Mutating a minibinder against a PucR family regulator

The target was a PucR family transcriptional regulator from Streptomyces, possibly a single domain of it.

Target sequence: GRLLAALPETRRVLATLAETRLTPLAAHDTAHGTDLLASLRAFLEHNGGWEAAAAALGVHRHTLRSRMERVRGVLGADLDSAHVRAELLMALSAWQEPGDLGSRD

Starting minibinder sequence: SDSRINILQALYYFVLLLAERDPELEAFGQEVAREANRYMREADRYYRENGGTYSPSQLDGIEEFLAEVLERLDRHFARKRRRAARR

Modelled complex:
Amino acid sequence: GRLLAALPETRRVLATLAETRLTPLAAHDTAHGTDLLASLRAFLEHNGGWEAAAAALGVHRHTLRSRMERVRGVLGADLDSAHVRAELLMALSAWQEPGDLGSRD
Amino acid sequence: SDSRINILQALYYFVLLLAERDPELEAFGQEVAREANRYMREADRYYRENGGTYSPSQLDGIEEFLAEVLERLDRHFARKRRRAARR
């Protein structure tokens, strides 16, 4: 997060990863008026812990599970894989929301 | 689980993935794997022994280690970019 602001080459590599891996989900959210990206972030930040992530989002576990199945479908990503989750969490650390022009480096 | 520990685990896997594709990172990846595993084991032991809390000094050490790994990656990526630009 904040540490990456001082590390331009690492941020560049992670931003490319983020664009490659997360753009399909962001496009889906825009097209459908959803925020699956926020649900994915909570899921990954709690290391795939359903109760903790659902609580952080203020939803039931079944709602989060349904959302993660949609995420799996949109990204073609095996969210049960620790390597996939780690890669996505690192990508999220560099992800810049569309229209966030105040976050210039 | 603490966010710094989750980030440490994620960075550990990320560095291993990078090292699979970049032989110059092989030794660094082994170093990161060894140190990250040590930090995670020590934090887990303290957590179990201290009523489900983490040591503040251990968390500070983890944060310093994360910064060091990211800085070394940054220098590595900068060197690769400079070499590519000379071609």

All structures and effects described here were predicted by computation and judged at the modelled interface, with nothing measured.

The first candidate combined I7Y in the binder's helix 1 with F77L in helix 3, and it was predicted to bind more tightly than the starting design. Ile7 had made no consistent contact, whereas Tyr7 hydrogen-bonded to the backbone of target Gly1. The smaller Leu77 kept Phe77's contacts with target Glu9 and Val13 but gave up Thr10. Other contacts shifted too, with binder Leu18 reaching target Val13 and binder Ala10 leaving target Leu89. Either mutation could have supplied the gain. Both were kept, making this the parent, the best design so far and the one to be mutated next.

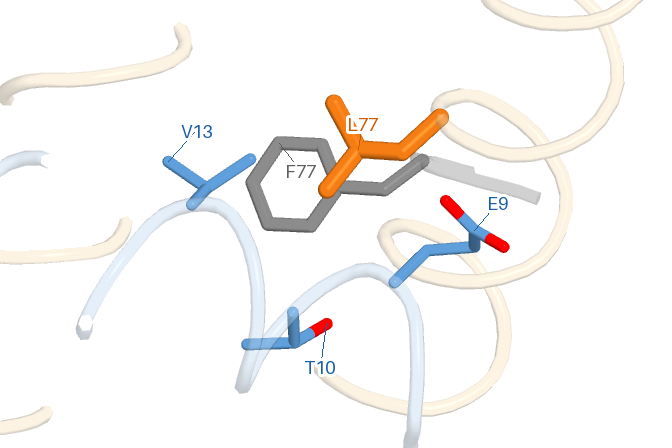
F77L is shown with target Glu9, Thr10 and Val13, with the old side chain gray, the new one orange and the target residues blue. Throughout, dashed lines are the polar contacts of just the one model drawn; the description keeps to bonds found in a majority of the models.

E71D and R81Y, both in helix 3, made predicted binding far weaker. In the parent, Glu71 only grazed target Leu7, while Arg81 formed a salt bridge with target Glu9 and lay against the like-charged target Arg12. The candidate could not be placed reliably on the target. Losing the salt bridge was a plausible cause, since tyrosine has no positive charge, but the two mutations were not tested apart.

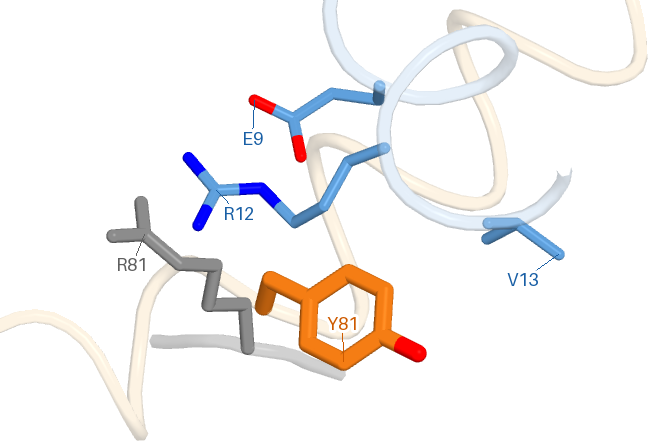
R81Y is shown with target Glu9, Arg12 and Val13.

Pairing F14H with R81E was expected to reduce affinity greatly. Phe14, in helix 1, had rested against target Thr10, Leu14 and Leu17, and no dependable binding mode emerged for the candidate. Histidine was probably too polar for that largely hydrophobic patch, and Glu81 would have faced target Glu9 with a repelling charge. Either might have been enough, and neither was kept.

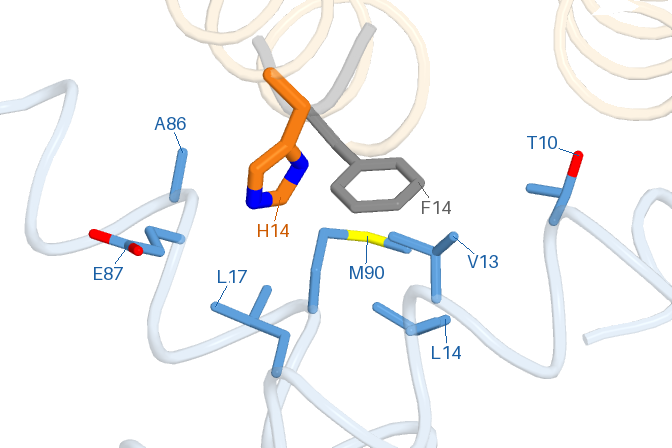
F14H is overlaid on the parent's pose, among target residues including Thr10, Val13, Leu14, Leu17 and Met90.

L17M, in helix 1, was computed to be favorable. Both leucine and methionine lay against target Glu87, so the contacts did not explain the gain, although a flexible, unbranched side chain may have fitted the surface more easily. Met17 became part of the parent.

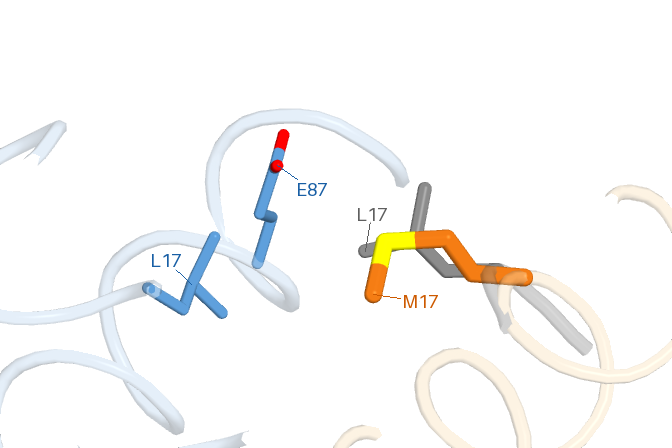
Binder mutation L17M is shown with target Leu17 and Glu87.

With L70D in helix 3, the binder was predicted to bind far more weakly. Leu70 had nestled against target Leu4 and Leu7, and the aspartate version yielded no trustworthy complex. Burying a carboxylate among leucines strips away its water without offering it a partner, which likely accounted for the result. The parent kept Leu70.

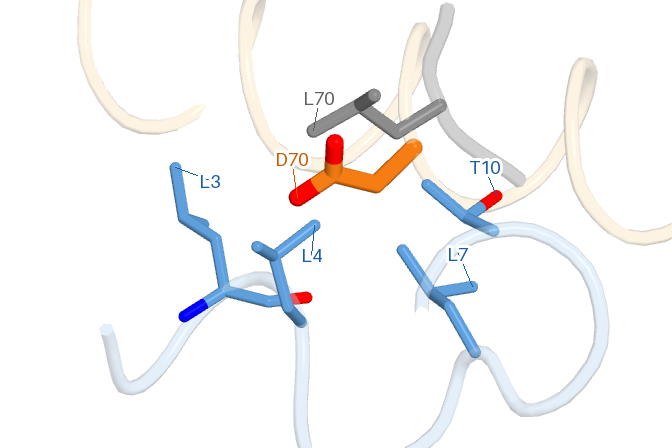
L70D is overlaid on the parent's pose beside target Leu3, Leu4, Leu7 and Thr10.

L18F, in helix 1, was computed to be strongly unfavorable and was dropped. Phe18 touched target Val13 just as Leu18 had. Farther away, binder Glu71 gained contact with target Leu7, and binder Asn6 lost contact with target Asn47. These small shifts hardly explained so large an effect, though the rigid ring may have been too bulky for the site.

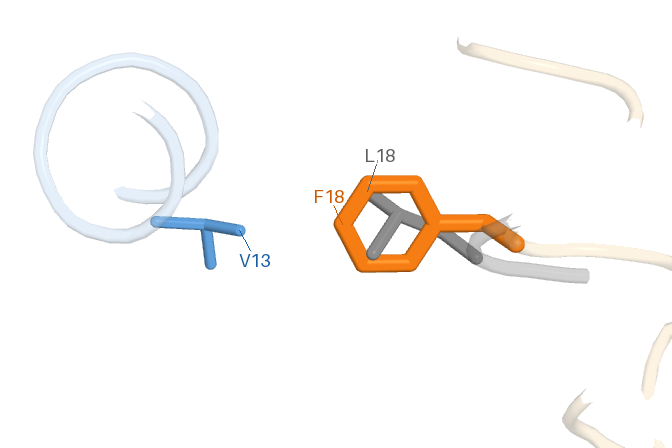
L18F is shown next to target Val13.

The mutation F14W was expected to enhance affinity. Trp14 kept phenylalanine's contacts with target Thr10, Leu14, Leu17 and Met90, though not Val13, and binder Met17 now also reached target His83. The broader indole ring probably covered this hydrophobic patch more fully. Because it came alone, F14W could be credited with the gain, and it was carried forward.

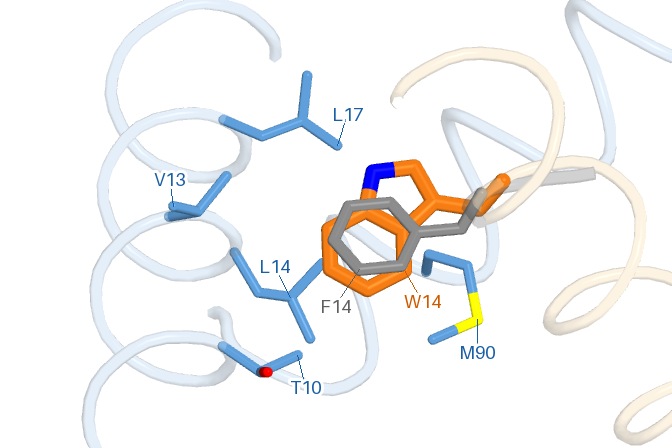
Binder mutation F14W is shown with target Thr10, Val13, Leu14, Leu17 and Met90.

For the candidate with N6F in helix 1 and E63I in helix 3, predicted binding was much weaker. Asn6 had hydrogen-bonded to the backbone of target Glu45, while Phe6 leaned on target Asn47 instead. Ile63 only brushed target Leu3, against which Glu63 had rested. A phenyl ring cannot replace an amide's hydrogen bond, which suggested one cause, but looser packing at position 63 may also have mattered. The parent was unchanged.

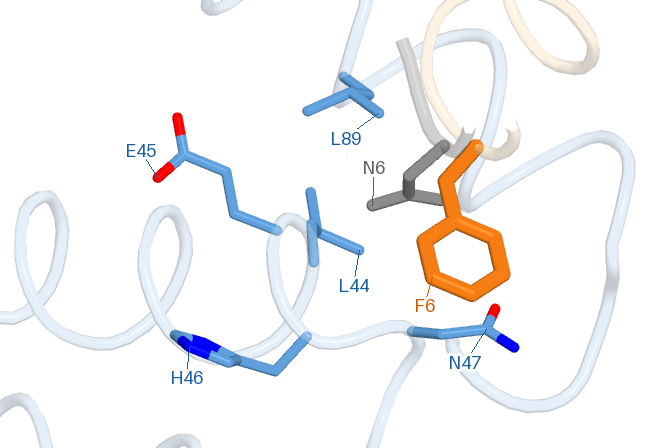
N6F is shown with target Leu44, Glu45, His46, Asn47 and Leu89.

A candidate carrying S3I in helix 1 and L66M in helix 3 was predicted to bind more tightly. Ser3 had no lasting contact, whereas Ile3 lightly touched target Glu45 and His46. Position 66 did not engage the target before or after. Meanwhile, binder Tyr7 left target Gly1 to lie against and hydrogen-bond with target Glu45, and binder Trp14 and Glu63 lost contact with target Thr10 and Leu3, respectively. The benefit may have been indirect, through Tyr7, and could not be assigned to one mutation. Both entered the parent.

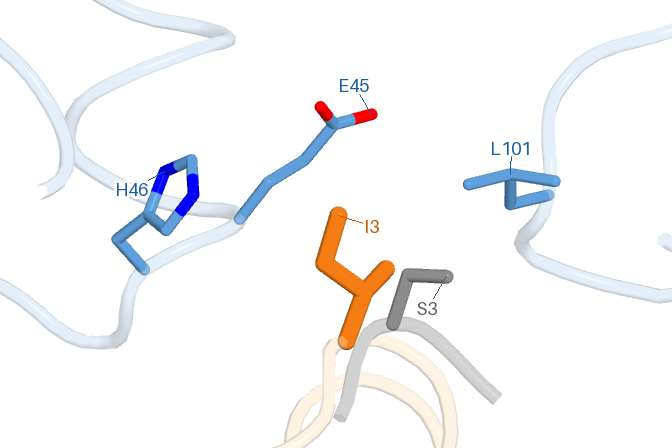
S3I is shown with target Glu45, His46 and Leu101.

Q9E, in helix 1, left predicted binding essentially unchanged. Gln9 had only skimmed target Asn47, and Glu9 formed a hydrogen bond with it. A new hydrogen bond often just replaces one made with water, which may be why it brought no clear benefit. The parent retained Gln9.

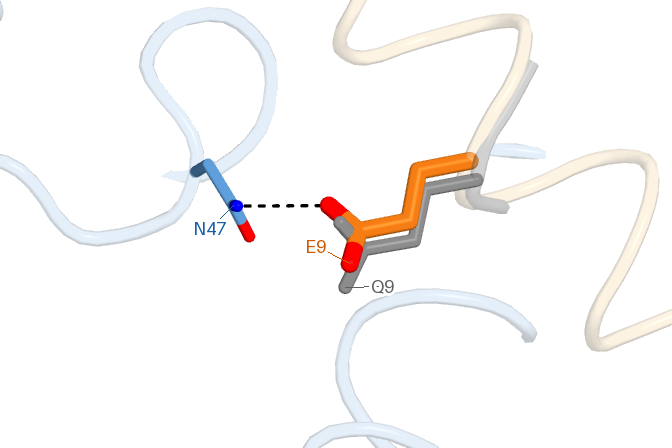
Q9E is shown beside target Asn47.

Together, N6F and E71D were expected to reduce affinity sharply. The parent's Asn6 bonded to the backbone of target Glu45 and its Glu71 lay against target Leu7, but the candidate had no reliable bound arrangement and was discarded. Both candidates containing Phe6 had now fared poorly, which pointed to the value of the Asn6 hydrogen bond without isolating it.

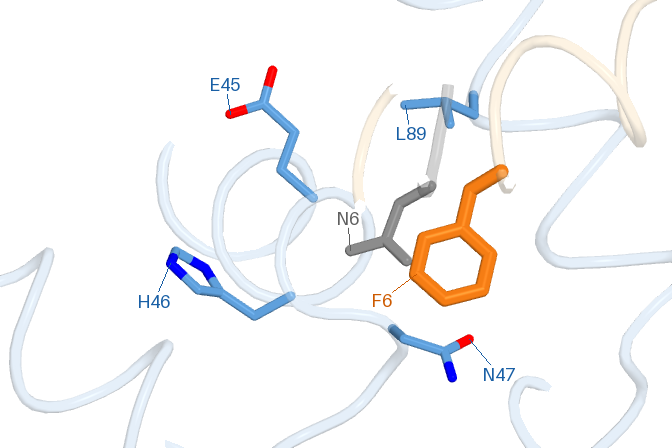
N6F is shown with target Glu45, His46, Asn47 and Leu89.

The combination of Y13M in helix 1 and L73G in helix 3 was computed to be highly unfavorable. Met13 kept tyrosine's contacts with target Ala82, His83 and Ala86, while Gly73 lost leucine's faint contact with target Thr10. Some packing was gained elsewhere, but binder Tyr7 came away from target Glu45 and Leu89. Glycine tends to destabilize helices and may have loosened the binder's fold, although losing the aromatic ring at position 13 could also have contributed. Neither mutation was retained.

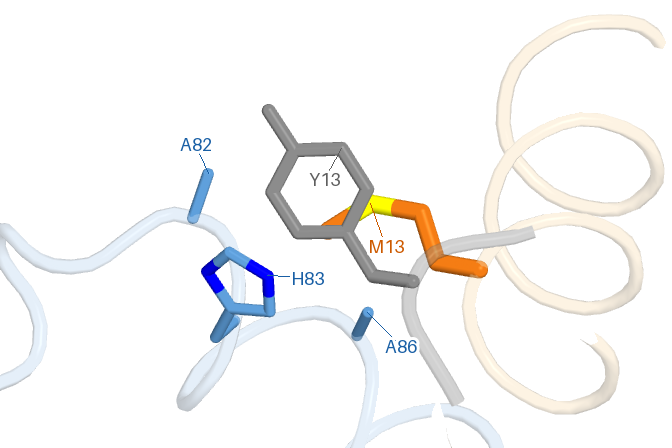
Y13M is shown with target Ala82, His83 and Ala86.

M17F with E71D gave weaker predicted binding, so the parent stood. Met17 had lain against target His83 and Glu87, and Phe17 held neither contact, whereas Asp71 still reached target Leu7. The contacts thus pointed toward position 17, where a stiff ring may have been unable to follow methionine's path, though a cost from E71D could not be excluded.

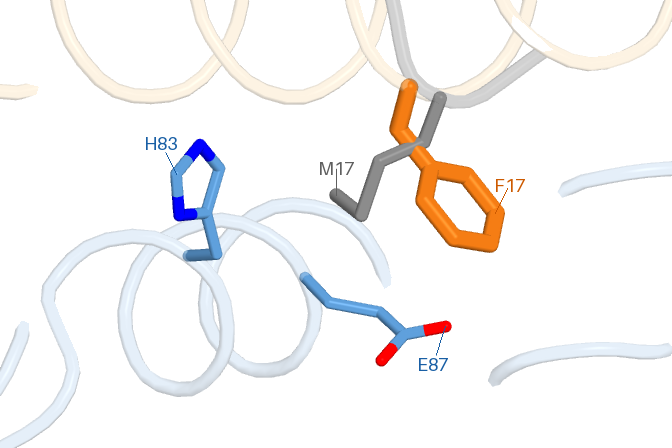
M17F is shown with target His83 and Glu87.

The A10T candidate was predicted to bind more weakly. Thr10, in the binder's helix 1, met the same target residues as alanine: Ala86, Leu89 and Met90. Binder Asn6 gained a hydrogen bond to the backbone of target Leu44, while the backbone of binder Leu70 lost one to target Thr10. The branched, partly polar side chain probably crowded a close hydrophobic fit. Alanine stayed.

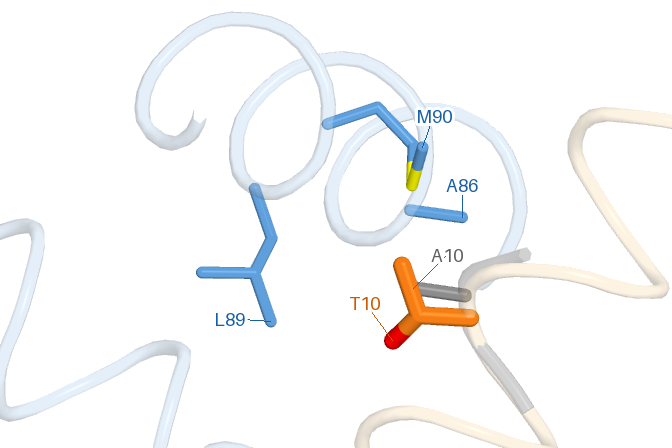
A10T is shown with target Ala86, Leu89 and Met90.

I3Y was computed to be unfavorable and was not adopted. Ile3 had made glancing contact with target Glu45 and His46, and Tyr3 grazed only Glu45. Such marginal contacts said little about the cause, but the larger ring evidently found no additional surface to cover.

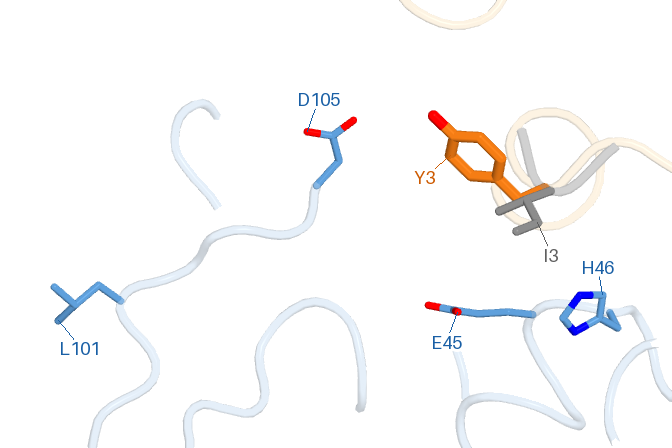
I3Y is shown with target Glu45, His46, Leu101 and Asp105.

Introducing R4Q in helix 1 along with M66F was expected to reduce affinity. Neither position made a stable contact with the target before or after. However, binder Tyr7 lost its hold on target Glu45 and Leu89, even as binder Trp14 regained target Thr10. The effect was presumably indirect, perhaps through altered packing of the binder's helices, and both mutations were set aside.

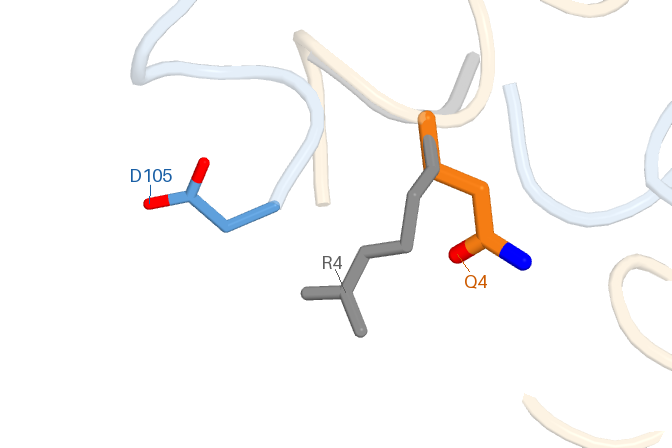
R4Q is shown with target Asp105.

After D74T in helix 3, predicted binding was far weaker. Asp74 had hydrogen-bonded to the backbone of target Glu9 and Thr10 and to the Thr10 side chain, while resting against target Leu7 and Glu9. Thr74 still bonded to target Thr10 and touched Val13, but the bonds to the target's backbone were gone. The binder also shifted, and its Ala10, Tyr13 and Trp14 lost contact with target Met90, Ala86 and Val13, respectively. A carboxylate suits the exposed backbone amides at the start of a helix, and threonine probably could not cap the target's helix in the same way. Asp74 was kept.

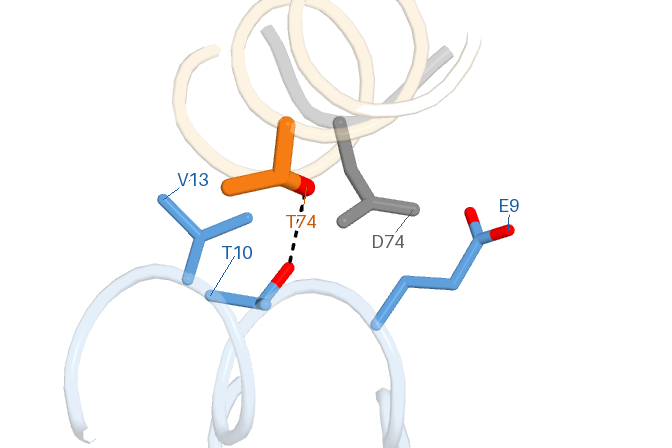
D74T is shown with target Glu9, Thr10 and Val13, with the parent overlaid on the candidate's pose.

The best design overall carried S3I, I7Y, F14W, L17M, L66M and F77L. It was predicted to bind far more tightly than the starting design, and its interface was modelled with confidence.

Final sequence: SDIRINYLQALYYWVLMLAERDPELEAFGQEVAREANRYMREADRYYRENGGTYSPSQLDGIEEFMAEVLERLDRHLARKRRRAARR

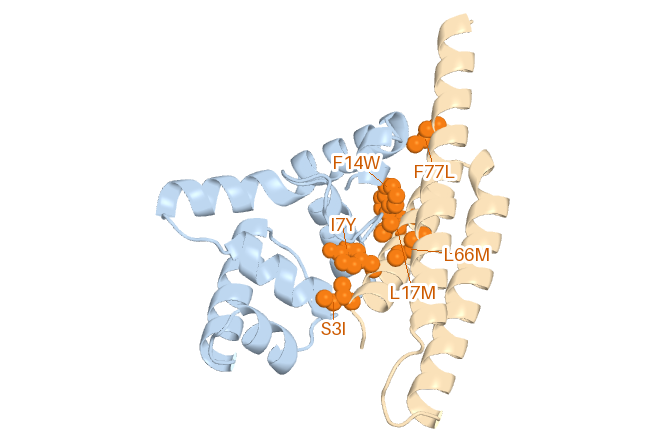
The whole final complex is shown with the target pale blue, the binder pale orange and the side chains that differ from the start as orange spheres.

Against this target, the predictions favored a binder whose helix 1 laid hydrophobic side chains of matched size on the surface around target Val13, Leu14, Ala86, Leu89 and Met90. That meant a small Ala10, a large aromatic Trp14, and Leu11 and Tyr13 alongside, with a flexible Met17 reaching target His83 and Glu87. Near the start of that helix, they favored side chains able to hydrogen-bond with target Glu45, as binder Asn6 and Tyr7 did. In helix 3, the preferred binder residues were Asp74 against the backbone of target Glu9 and Thr10, nonpolar Leu70 and Leu77, and a positive Arg81 opposite target Glu9.

Single mutations argued against aspartate at binder position 70, threonine at 10 or 74, phenylalanine at 18 and tyrosine at 3. With less certainty, paired mutations argued against replacing Asn6 or Arg81, and against histidine at 14, phenylalanine at 17 or 66, and glycine at 73. The predictions rewarded a larger ring at position 14, but aromatic bulk was no general route to tighter computed binding.